Biochemist: The target is a GntR family transcriptional regulator from Actinomycetota, possibly just one domain of it: MNGGVVEIVLSNSSGVPLYEQITSQIRAAILTGQLPEGAPLVSLRQLARDLQVSLITVTRAYNDLAAEELITNVPGKGSYVLPVNRAAAQASARATVRDQLTRTVSTAHTAGLALSDVRDLLEEVWNENQRG

The starting antibody Fv, with each chain numbered sequentially, is: VH: EVKLHQSGAELVNPGASVKISCKAPGYILGSLAMEWVKQRPGHGLEWIGEINLLSGKTNYNEKFKDKATFTADTSSNTAYMQLSSLTSDDSAVYYCAKGRAAYWGQGTTVTVSS VL: DIELTQSPSSMYASLGERVTITCKASQDIDDWLNWFQQKPGKSPKTLIYHADNLDDGVPSRFSGSGSGQDYSLIISSLEFEDMGIYYCLQNYKTPFTFGGGTKLELK

In silico complex, binder last:
Amino acid sequence: MNGGVVEIVLSNSSGVPLYEQITSQIRAAILTGQLPEGAPLVSLRQLARDLQVSLITVTRAYNDLAAEELITNVPGKGSYVLPVNRAAAQASARATVRDQLTRTVSTAHTAGLALSDVRDLLEEVWNENQRG
Amino acid sequence: EVKLHQSGAELVNPGASVKISCKAPGYILGSLAMEWVKQRPGHGLEWIGEINLLSGKTNYNEKFKDKATFTADTSSNTAYMQLSSLTSDDSAVYYCAKGRAAYWGQGTTVTVSS
Amino acid sequence: DIELTQSPSSMYASLGERVTITCKASQDIDDWLNWFQQKPGKSPKTLIYHADNLDDGVPSRFSGSGSGQDYSLIISSLEFEDMGIYYCLQNYKTPFTFGGGTKLELK
Repeated sequence: MNGGVVEIVLSNSSGVPLYEQITSQIRAAILTGQLPEGAPLVSLRQLARDLQVSLITVTRAYNDLAAEELITNVPGKGSYVLPVNRAAAQASARATVRDQLTRTVSTAHTAGLALSDVRDLLEEVWNENQRG
Repeated sequence: EVKLHQSGAELVNPGASVKISCKAPGYILGSLAMEWVKQRPGHGLEWIGEINLLSGKTNYNEKFKDKATFTADTSSNTAYMQLSSLTSDDSAVYYCAKGRAAYWGQGTTVTVSS
Repeated sequence: DIELTQSPSSMYASLGERVTITCKASQDIDDWLNWFQQKPGKSPKTLIYHADNLDDGVPSRFSGSGSGQDYSLIISSLEFEDMGIYYCLQNYKTPFTFGGGTKLELK
């Protein structure tokens, strides 16, 4: 039900062009199923305003996604998510989760938390996200 | 049409607390930070801090860290700001803003009685 | 904290006049500078974001320019509905900070 909200976070210091930061995060959201097949994307202007970047930047990002056959741009109607290979989507989601857990574990290790503490937190967060 | 809806005006006693809400419409894709801003006549605009509507992560302006507390309800896309130990200096209009201050709520007037 | 110095603090201008309001940051903010307008009793309305991007629904007589530390808001031909207070805002680095405002009044 809540494939929900997909966050785009831009970094001024990453060395990666802004359009590529947008493209990579939308691509990941499509491949993991956060943005399901047929879902409309926000308009170019709305996203440009929301992210505080030029319309050219967002246009470039959407065109790159269309060239990768992840979305289709329909003139006058907007952009829509295309069907994806389910196995590839699940592999991408797993890789994303693993990367996030790596950062979480690093933080926990630095703070001196035990594995049991991290397990408890994971279960707590898991149960909170099932409410809805 | 992105509109932020804030809770109504508050008249409160000194020393009390108040909690202001800000409901955003659902976004499928975009920025998730909600900003809080204080406006007082003669003192301009002051950024109080922000909360991420998805993760709940907060970032407070040091000036306000002992005054304001942010929470969020991800399921309703609503942010909350609690102001504690109210004094006359806390009488102001408080705004929420989203999209790095691109979308502004209508404001909530807080008046601390004498 | 990044300080924004906005000039002038107030001004009078005639209809049709070109108006320029400036905002100087205490450090380079890489074009992360917004301009917004506020009318009495109303919430802020964004005019310009990221230094020179005109927000949706904002008349084309408004424009932004500048880079680094020095930014300007320009109204090419002042109209009656443009009266109010104008603010700059940097959203480059937290805490986000605001200019002191420019009150624009009809001469």

Structural biologist: Every structure and every effect on binding described here is computed by prediction, not measured.

Biochemist: What consequence does VH Gly99Ala have for predicted binding?

Structural biologist: Essentially none. In CDR-H3, the glycine only grazes target Arg49, Asp50 and Gln52. Alanine adds a methyl group that rests against Asp50, which seems to fit without adding much. The starting design remains the incumbent, our best so far.

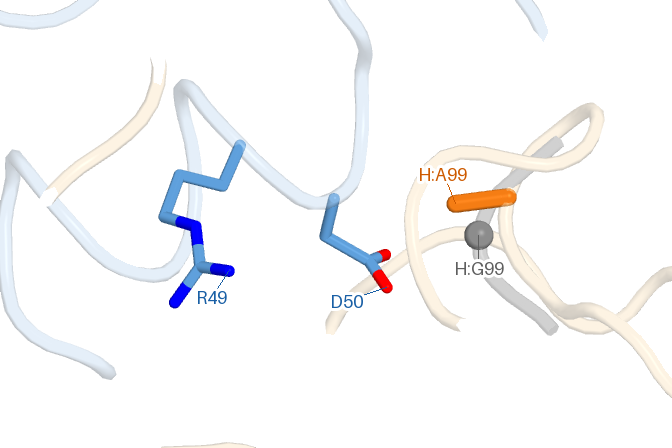
VH Gly99Ala near target Arg49 and Asp50, with the old side chain gray, the new one orange and target residues blue. Dashes in these pictures mark polar contacts in a single prediction; the text counts only contacts that most of the models share.

Biochemist: Is modelled binding worse or better with VH Asn52Val and VL Asp55Ala?

Structural biologist: Worse, and the complex has no reliable placement. In the incumbent, Asn52 in CDR-H2 hydrogen-bonds to target Glu7, while Asp55 in CDR-L2 forms a salt bridge with target Arg49. Nonpolar side chains can do neither job, so either loss could be responsible.

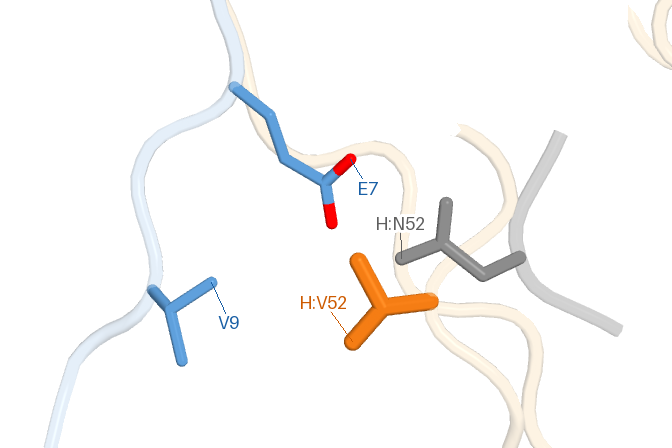
VH Asn52Val with target Glu7 and Val9.

Biochemist: Explain briefly how VH Gly30Asn with VL Asn34Thr changes the prediction.

Structural biologist: It erodes predicted binding and leaves the docking uncertain. Gly30 in CDR-H1 makes backbone hydrogen bonds with the backbone of target Val6 and Ile8, and a side chain might crowd that close pairing. VL Asn34 hydrogen-bonds to target Gln52, which the shorter threonine may not reach. Neither replacement is kept.

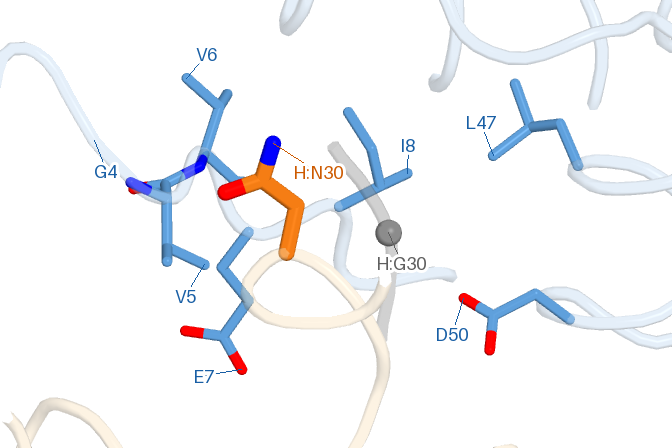
VH Gly30Asn, laid onto the earlier design's pose, with target Val6, Glu7, Ile8 and neighbours.

Biochemist: With VH Gly30Ile, VL Trp32Phe and VL Asp55Glu, would the antibody hold on more firmly?

Structural biologist: No, less firmly by prediction, with no trustworthy geometry to inspect. Isoleucine puts branched bulk at that same backbone pairing. Trp32 in CDR-L1 lies against target Asn12 and Gln52 and hydrogen-bonds to Asn12, but phenylalanine has no donor. Glutamate keeps the charge facing target Arg49 while lengthening the reach. I can't apportion the blame.

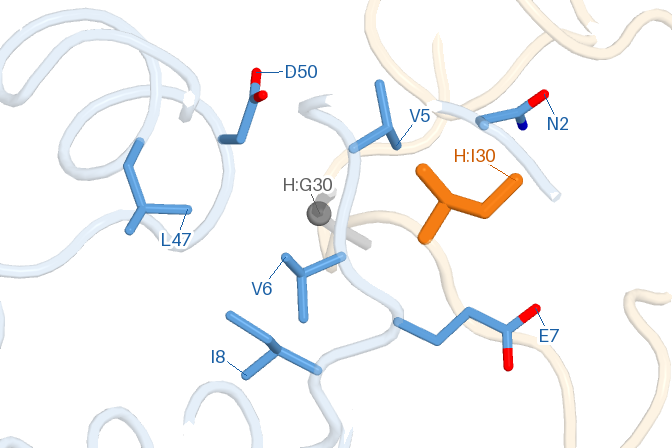
VH Gly30Ile with target Val6, Ile8 and surrounding residues.

Biochemist: Suppose VH Leu32Tyr, VL Asp55Asn and VL Tyr92Arg are present. Is it a poorer binder?

Structural biologist: Yes, the prediction is poorer, and it finds no convincing arrangement. Leu32 in CDR-H1 sits against target Val5 and Glu7, where tyrosine may be too large. Asparagine removes the charge that pairs with target Arg49, and arginine replaces a CDR-L3 ring that covers target Asn12. Any of these could matter.

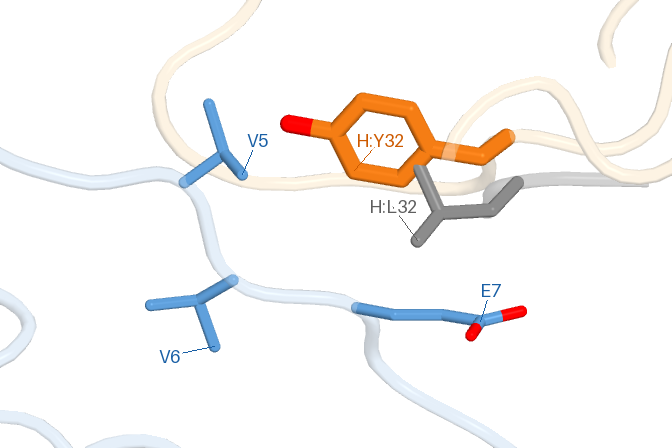
VH Leu32Tyr with target Val5, Val6 and Glu7.

Biochemist: What follows from VH Leu29Tyr, VH Leu54Asn and VL Asn53His?

Structural biologist: Predicted binding becomes weaker, and the pose is unresolved. Leu29 in CDR-H1 nestles among target Val6, Ile8, Ile26 and Val42, a hydrophobic cluster that may not accommodate a larger ring with a hydroxyl. Leu54 has no consistent target contact and Asn53 just brushes target Ser54. I therefore suspect the tyrosine, though this step doesn't isolate it.

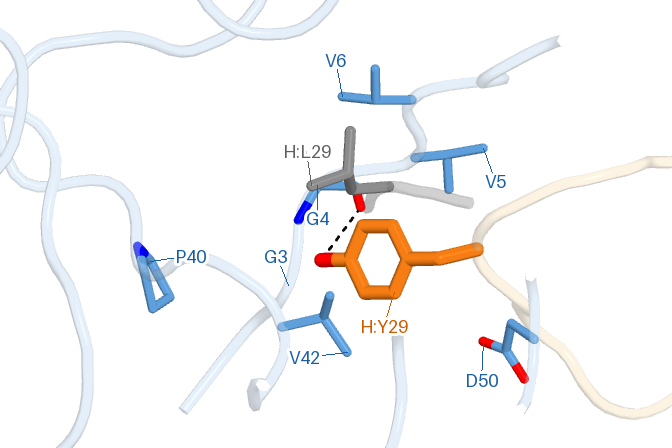
VH Leu29Tyr with target Val6, Val42 and nearby residues.

Biochemist: Is the prediction worse or better with VH Ser31Asn and VH Leu32Pro?

Structural biologist: Neither; it is about the same. Asn31 retains the backbone hydrogen bond to target Asp50. Proline still touches target Glu7 but gives up Val5, which VH Leu54 now meets, and VH Leu29 picks up target Leu47. The gains and losses may balance. The incumbent stays.

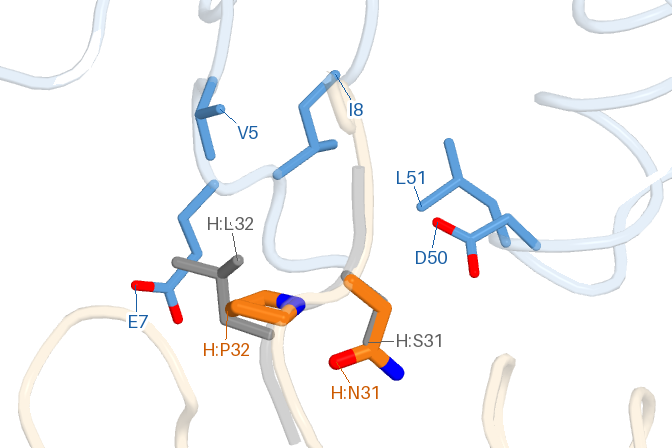
VH Ser31Asn and Leu32Pro with target Val5, Glu7, Ile8, Asp50 and Leu51.

Biochemist: How do VH Ile28Glu, VH Arg100Leu and VL Tyr49Arg change things?

Structural biologist: They erode predicted binding, and the partners can't be placed with confidence. Ile28 pairs with target Val6 through its backbone, and Arg100 only skims target Gln52. The framework residue Tyr49 lies against target Arg49 and Gln52, so arginine there would trade an aromatic surface for a positive charge beside another. That is a plausible cause, but unproven.

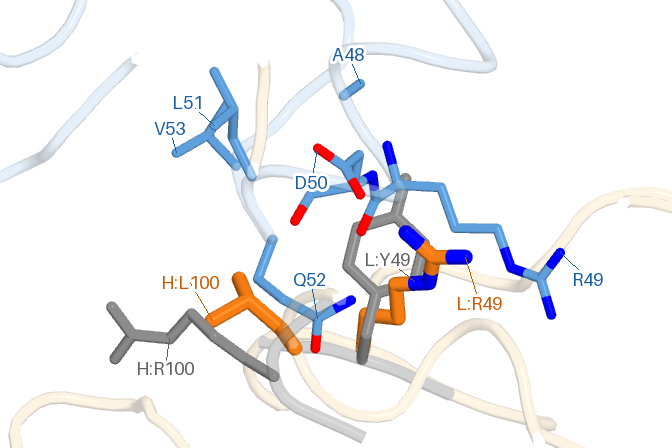
VL Tyr49Arg and VH Arg100Leu, laid onto the earlier design's pose, with target Ala48 through Val53.

Biochemist: Would VH Asn52Arg alone give a firmer hold?

Structural biologist: Yes, the modelled hold is firmer. The hydrogen bond to target Glu7 becomes a salt bridge, and the longer side chain also lies against target Val9. Elsewhere, VL Asp56 gains a salt bridge with target Arg45, while VH Leu32 loses touch with target Val5. Arginine probably suits this spot by offering both complementary charge and reach. This becomes the incumbent.

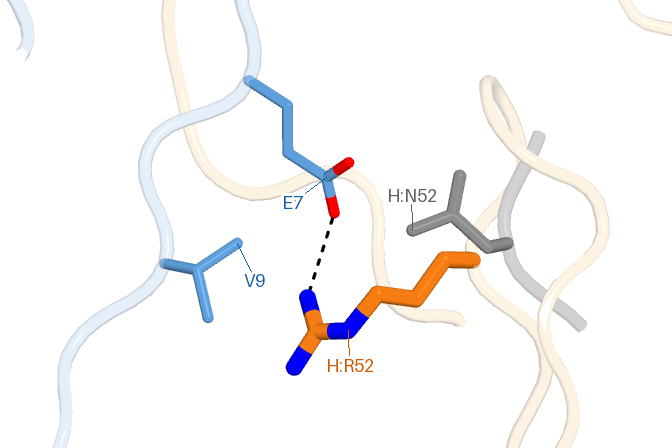
VH Asn52Arg with target Glu7 and Val9.

Biochemist: Suppose we add VH Gly99Ala to that incumbent. Does binding get poorer?

Structural biologist: No, it is predicted to be about as good as before. The methyl again turns a glancing approach to target Asp50 into a closer contact, while the bridge from VL Asp56 to target Arg45 disappears. Alanine looks merely tolerated, and it isn't kept at this step.

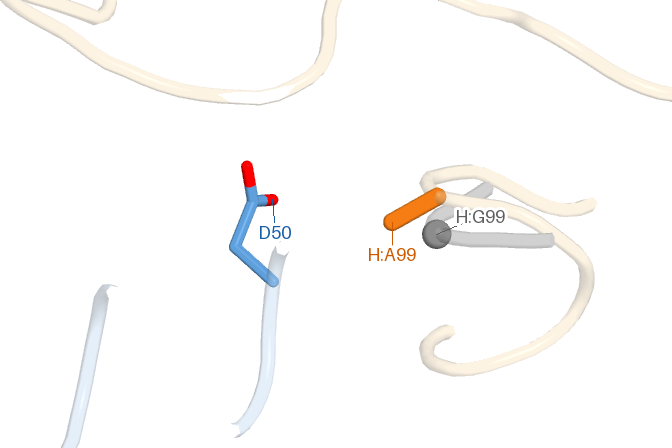
VH Gly99Ala with target Asp50.

Biochemist: What consequence do VH Ile28Lys, Ser31Asn and Gly99Ala have together?

Structural biologist: Predicted binding becomes much stronger. Lys28 preserves the backbone pairing with target Val6. Asn31 keeps its backbone hydrogen bond to target Asp50 and now also presses against that residue, as does Ala99. VH Tyr103 gives up its Asp50 contact and gains a hydrogen bond to target Arg49.

A closer fit around Asp50 may help, but Ala99 alone changed little, as did Asn31 alongside Pro32. Lysine shows no new contact, so the contacts don't fully explain a gain this large. All three replacements enter the incumbent, with none singled out for credit.

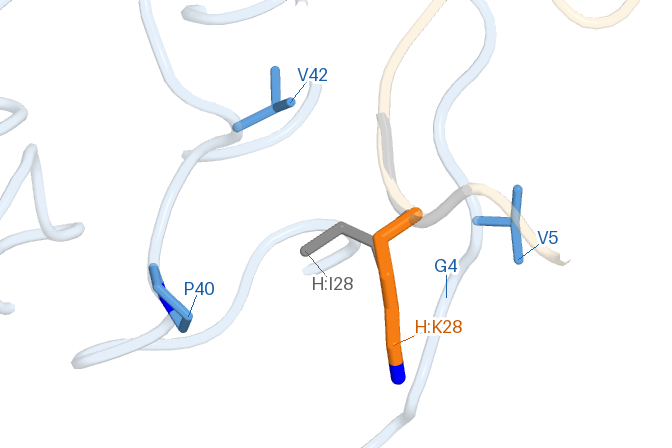
VH Ile28Lys with target Gly4, Val5, Pro40 and Val42.

Biochemist: Is computed binding worse or better with VH Tyr27Met and Tyr103His?

Structural biologist: Better. Methionine in CDR-H1 leans on target Asp50 just as tyrosine does. Histidine in CDR-H3 likewise keeps both the packing and the hydrogen bond with target Arg49. Slimmer side chains might fit more comfortably around this helix, but the unchanged contacts give no clear reason. Both are carried forward.

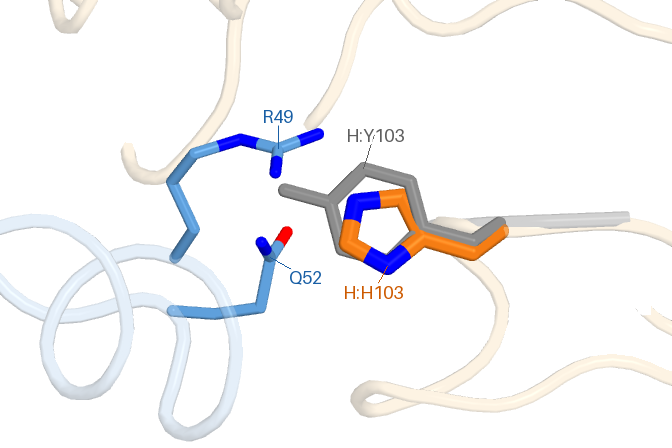
VH Tyr103His with target Arg49 and Gln52.

Biochemist: Explain how VH His103Tyr with VL Lys93Arg affects binding.

Structural biologist: It sharply erodes predicted binding. Tyrosine touches target Arg49 and Asp50 but lacks histidine's hydrogen bond to Arg49. VL Asp56 loses its salt bridge and packing with Arg49, and VH Arg100 leaves target Gln52. New contacts from VH Ala102 to Arg49 and from VL Asn53 to target Ser54 apparently don't compensate. Position 93, in CDR-L3, makes no lasting target contact with either side chain. The incumbent stands.

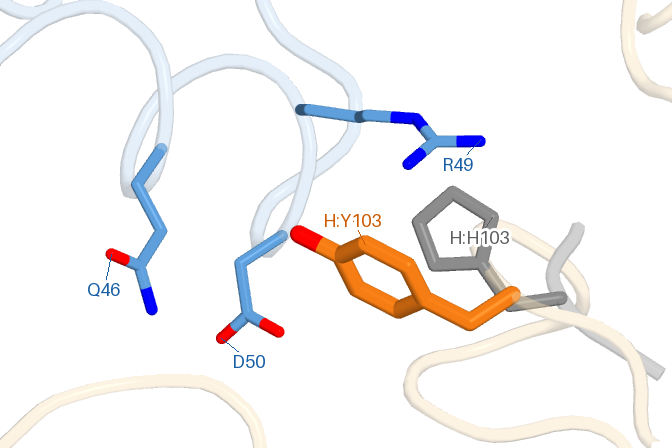
VH His103Tyr with target Gln46, Arg49 and Asp50.

Biochemist: With VH Ala101Leu added to VH His103Tyr and VL Lys93Arg, would it hold more firmly than the incumbent?

Structural biologist: No, far less firmly in the prediction. Neither position 101 nor 93 engages the target steadily, before or after. Tyr103 again rests on target Arg49 without the hydrogen bond. VL Asp55 gains packing against Arg49 as VL Asp56 loses it, VH Arg100 slips off target Gln52, and VL Trp32 leaves target Val53. The leucine offers no rescue.

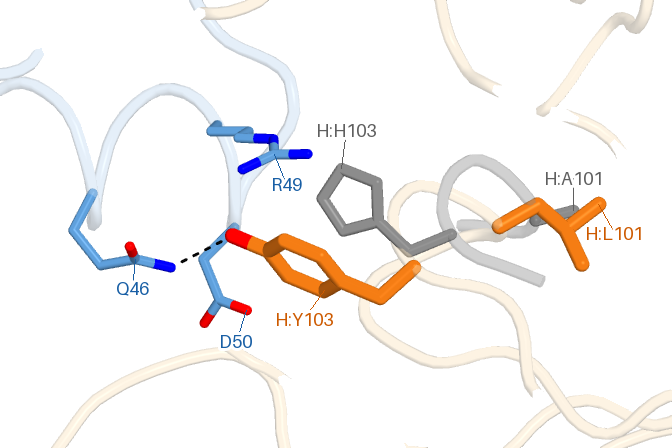
VH His103Tyr and Ala101Leu with target Gln46, Arg49 and Asp50.

Biochemist: Suppose the replacements are VH His103Tyr, VL Asp30Ser and VL Lys93Arg. Is that a poorer binder?

Structural biologist: Yes, a far poorer one is predicted. Tyrosine still touches target Arg49, but its hydrogen bond goes to target Asp50. Neither VL position has a stable target contact, old or new. Losing histidine's bond to Arg49 is a common thread in these steps, yet Lys93Arg accompanies it every time. Tyrosine also made that bond in an earlier incumbent, so the context probably matters.

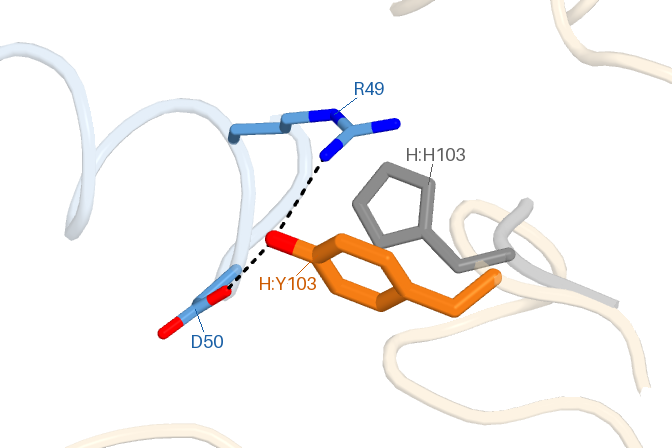
VH His103Tyr with target Arg49 and Asp50.

Biochemist: What consequence do VH Arg52Phe and His103Asn have?

Structural biologist: Predicted binding becomes much weaker. Phenylalanine still covers target Glu7 and Val9 but cannot form the salt bridge, and asparagine loses steady contact with the target, including the bond to Arg49. VH Leu54 gains a contact with Glu7, while VH Arg100 loses target Gln52. Both replacements remove a polar interaction with a charged partner, so either could account for the drop.

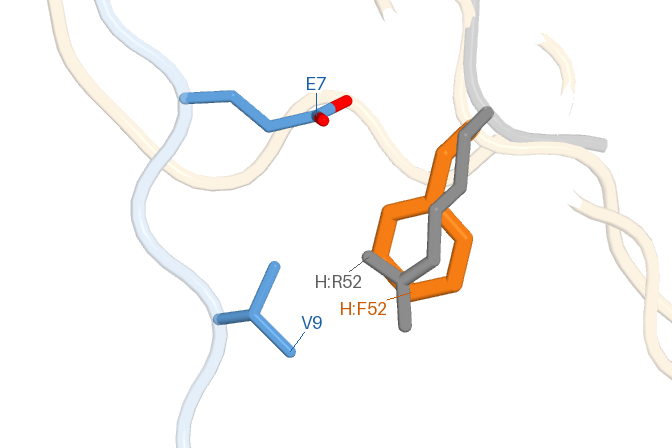
VH Arg52Phe with target Glu7 and Val9.

Biochemist: Which design comes out best overall?

Structural biologist: The incumbent carrying VH Tyr27Met, Ile28Lys, Ser31Asn, Asn52Arg, Gly99Ala and Tyr103His, with VL unchanged. It is predicted to bind far better than the start, with a confidently modelled interface: VH: EVKLHQSGAELVNPGASVKISCKAPGMKLGNLAMEWVKQRPGHGLEWIGEIRLLSGKTNYNEKFKDKATFTADTSSNTAYMQLSSLTSDDSAVYYCAKARAAHWGQGTTVTVSS VL: DIELTQSPSSMYASLGERVTITCKASQDIDDWLNWFQQKPGKSPKTLIYHADNLDDGVPSRFSGSGSGQDYSLIISSLEFEDMGIYYCLQNYKTPFTFGGGTKLELK

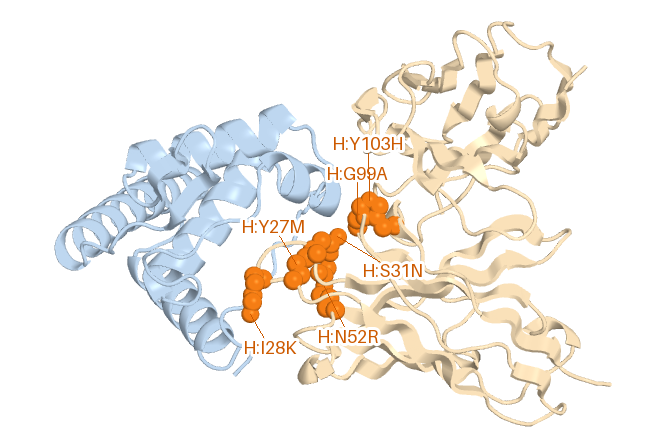
The whole final complex, with the target pale blue, the binder pale orange and side chains that differ from the start as orange spheres.

Biochemist: So what does this target want from a binder?

Structural biologist: Along the target's N-terminal stretch, the predictions favor backbone pairing from VH Lys28 and Gly30, with VH Leu29 tucked into the hydrophobic cluster of Val6, Ile8, Ile26 and Val42. They also favor a long, positive side chain at VH 52, facing target Glu7 and Val9. That arginine is the only gain traced to a single replacement.

Around target Arg49, they favor histidine at VH 103, an aromatic ring at VL 49 and acidic side chains at VL 55 and 56. VH Met27, Asn31 and Ala99 fit against target Asp50. VL Trp32, Asn34 and Tyr92 supply rings and hydrogen bonds for target Asn12 and Gln52.

They argue against added bulk at VH 29 or 30, nonpolar residues at VH 52, a positive charge at VL 49, and giving up VH His103 or VL Asp55. Those warnings all come from combined replacements, so each is an inference.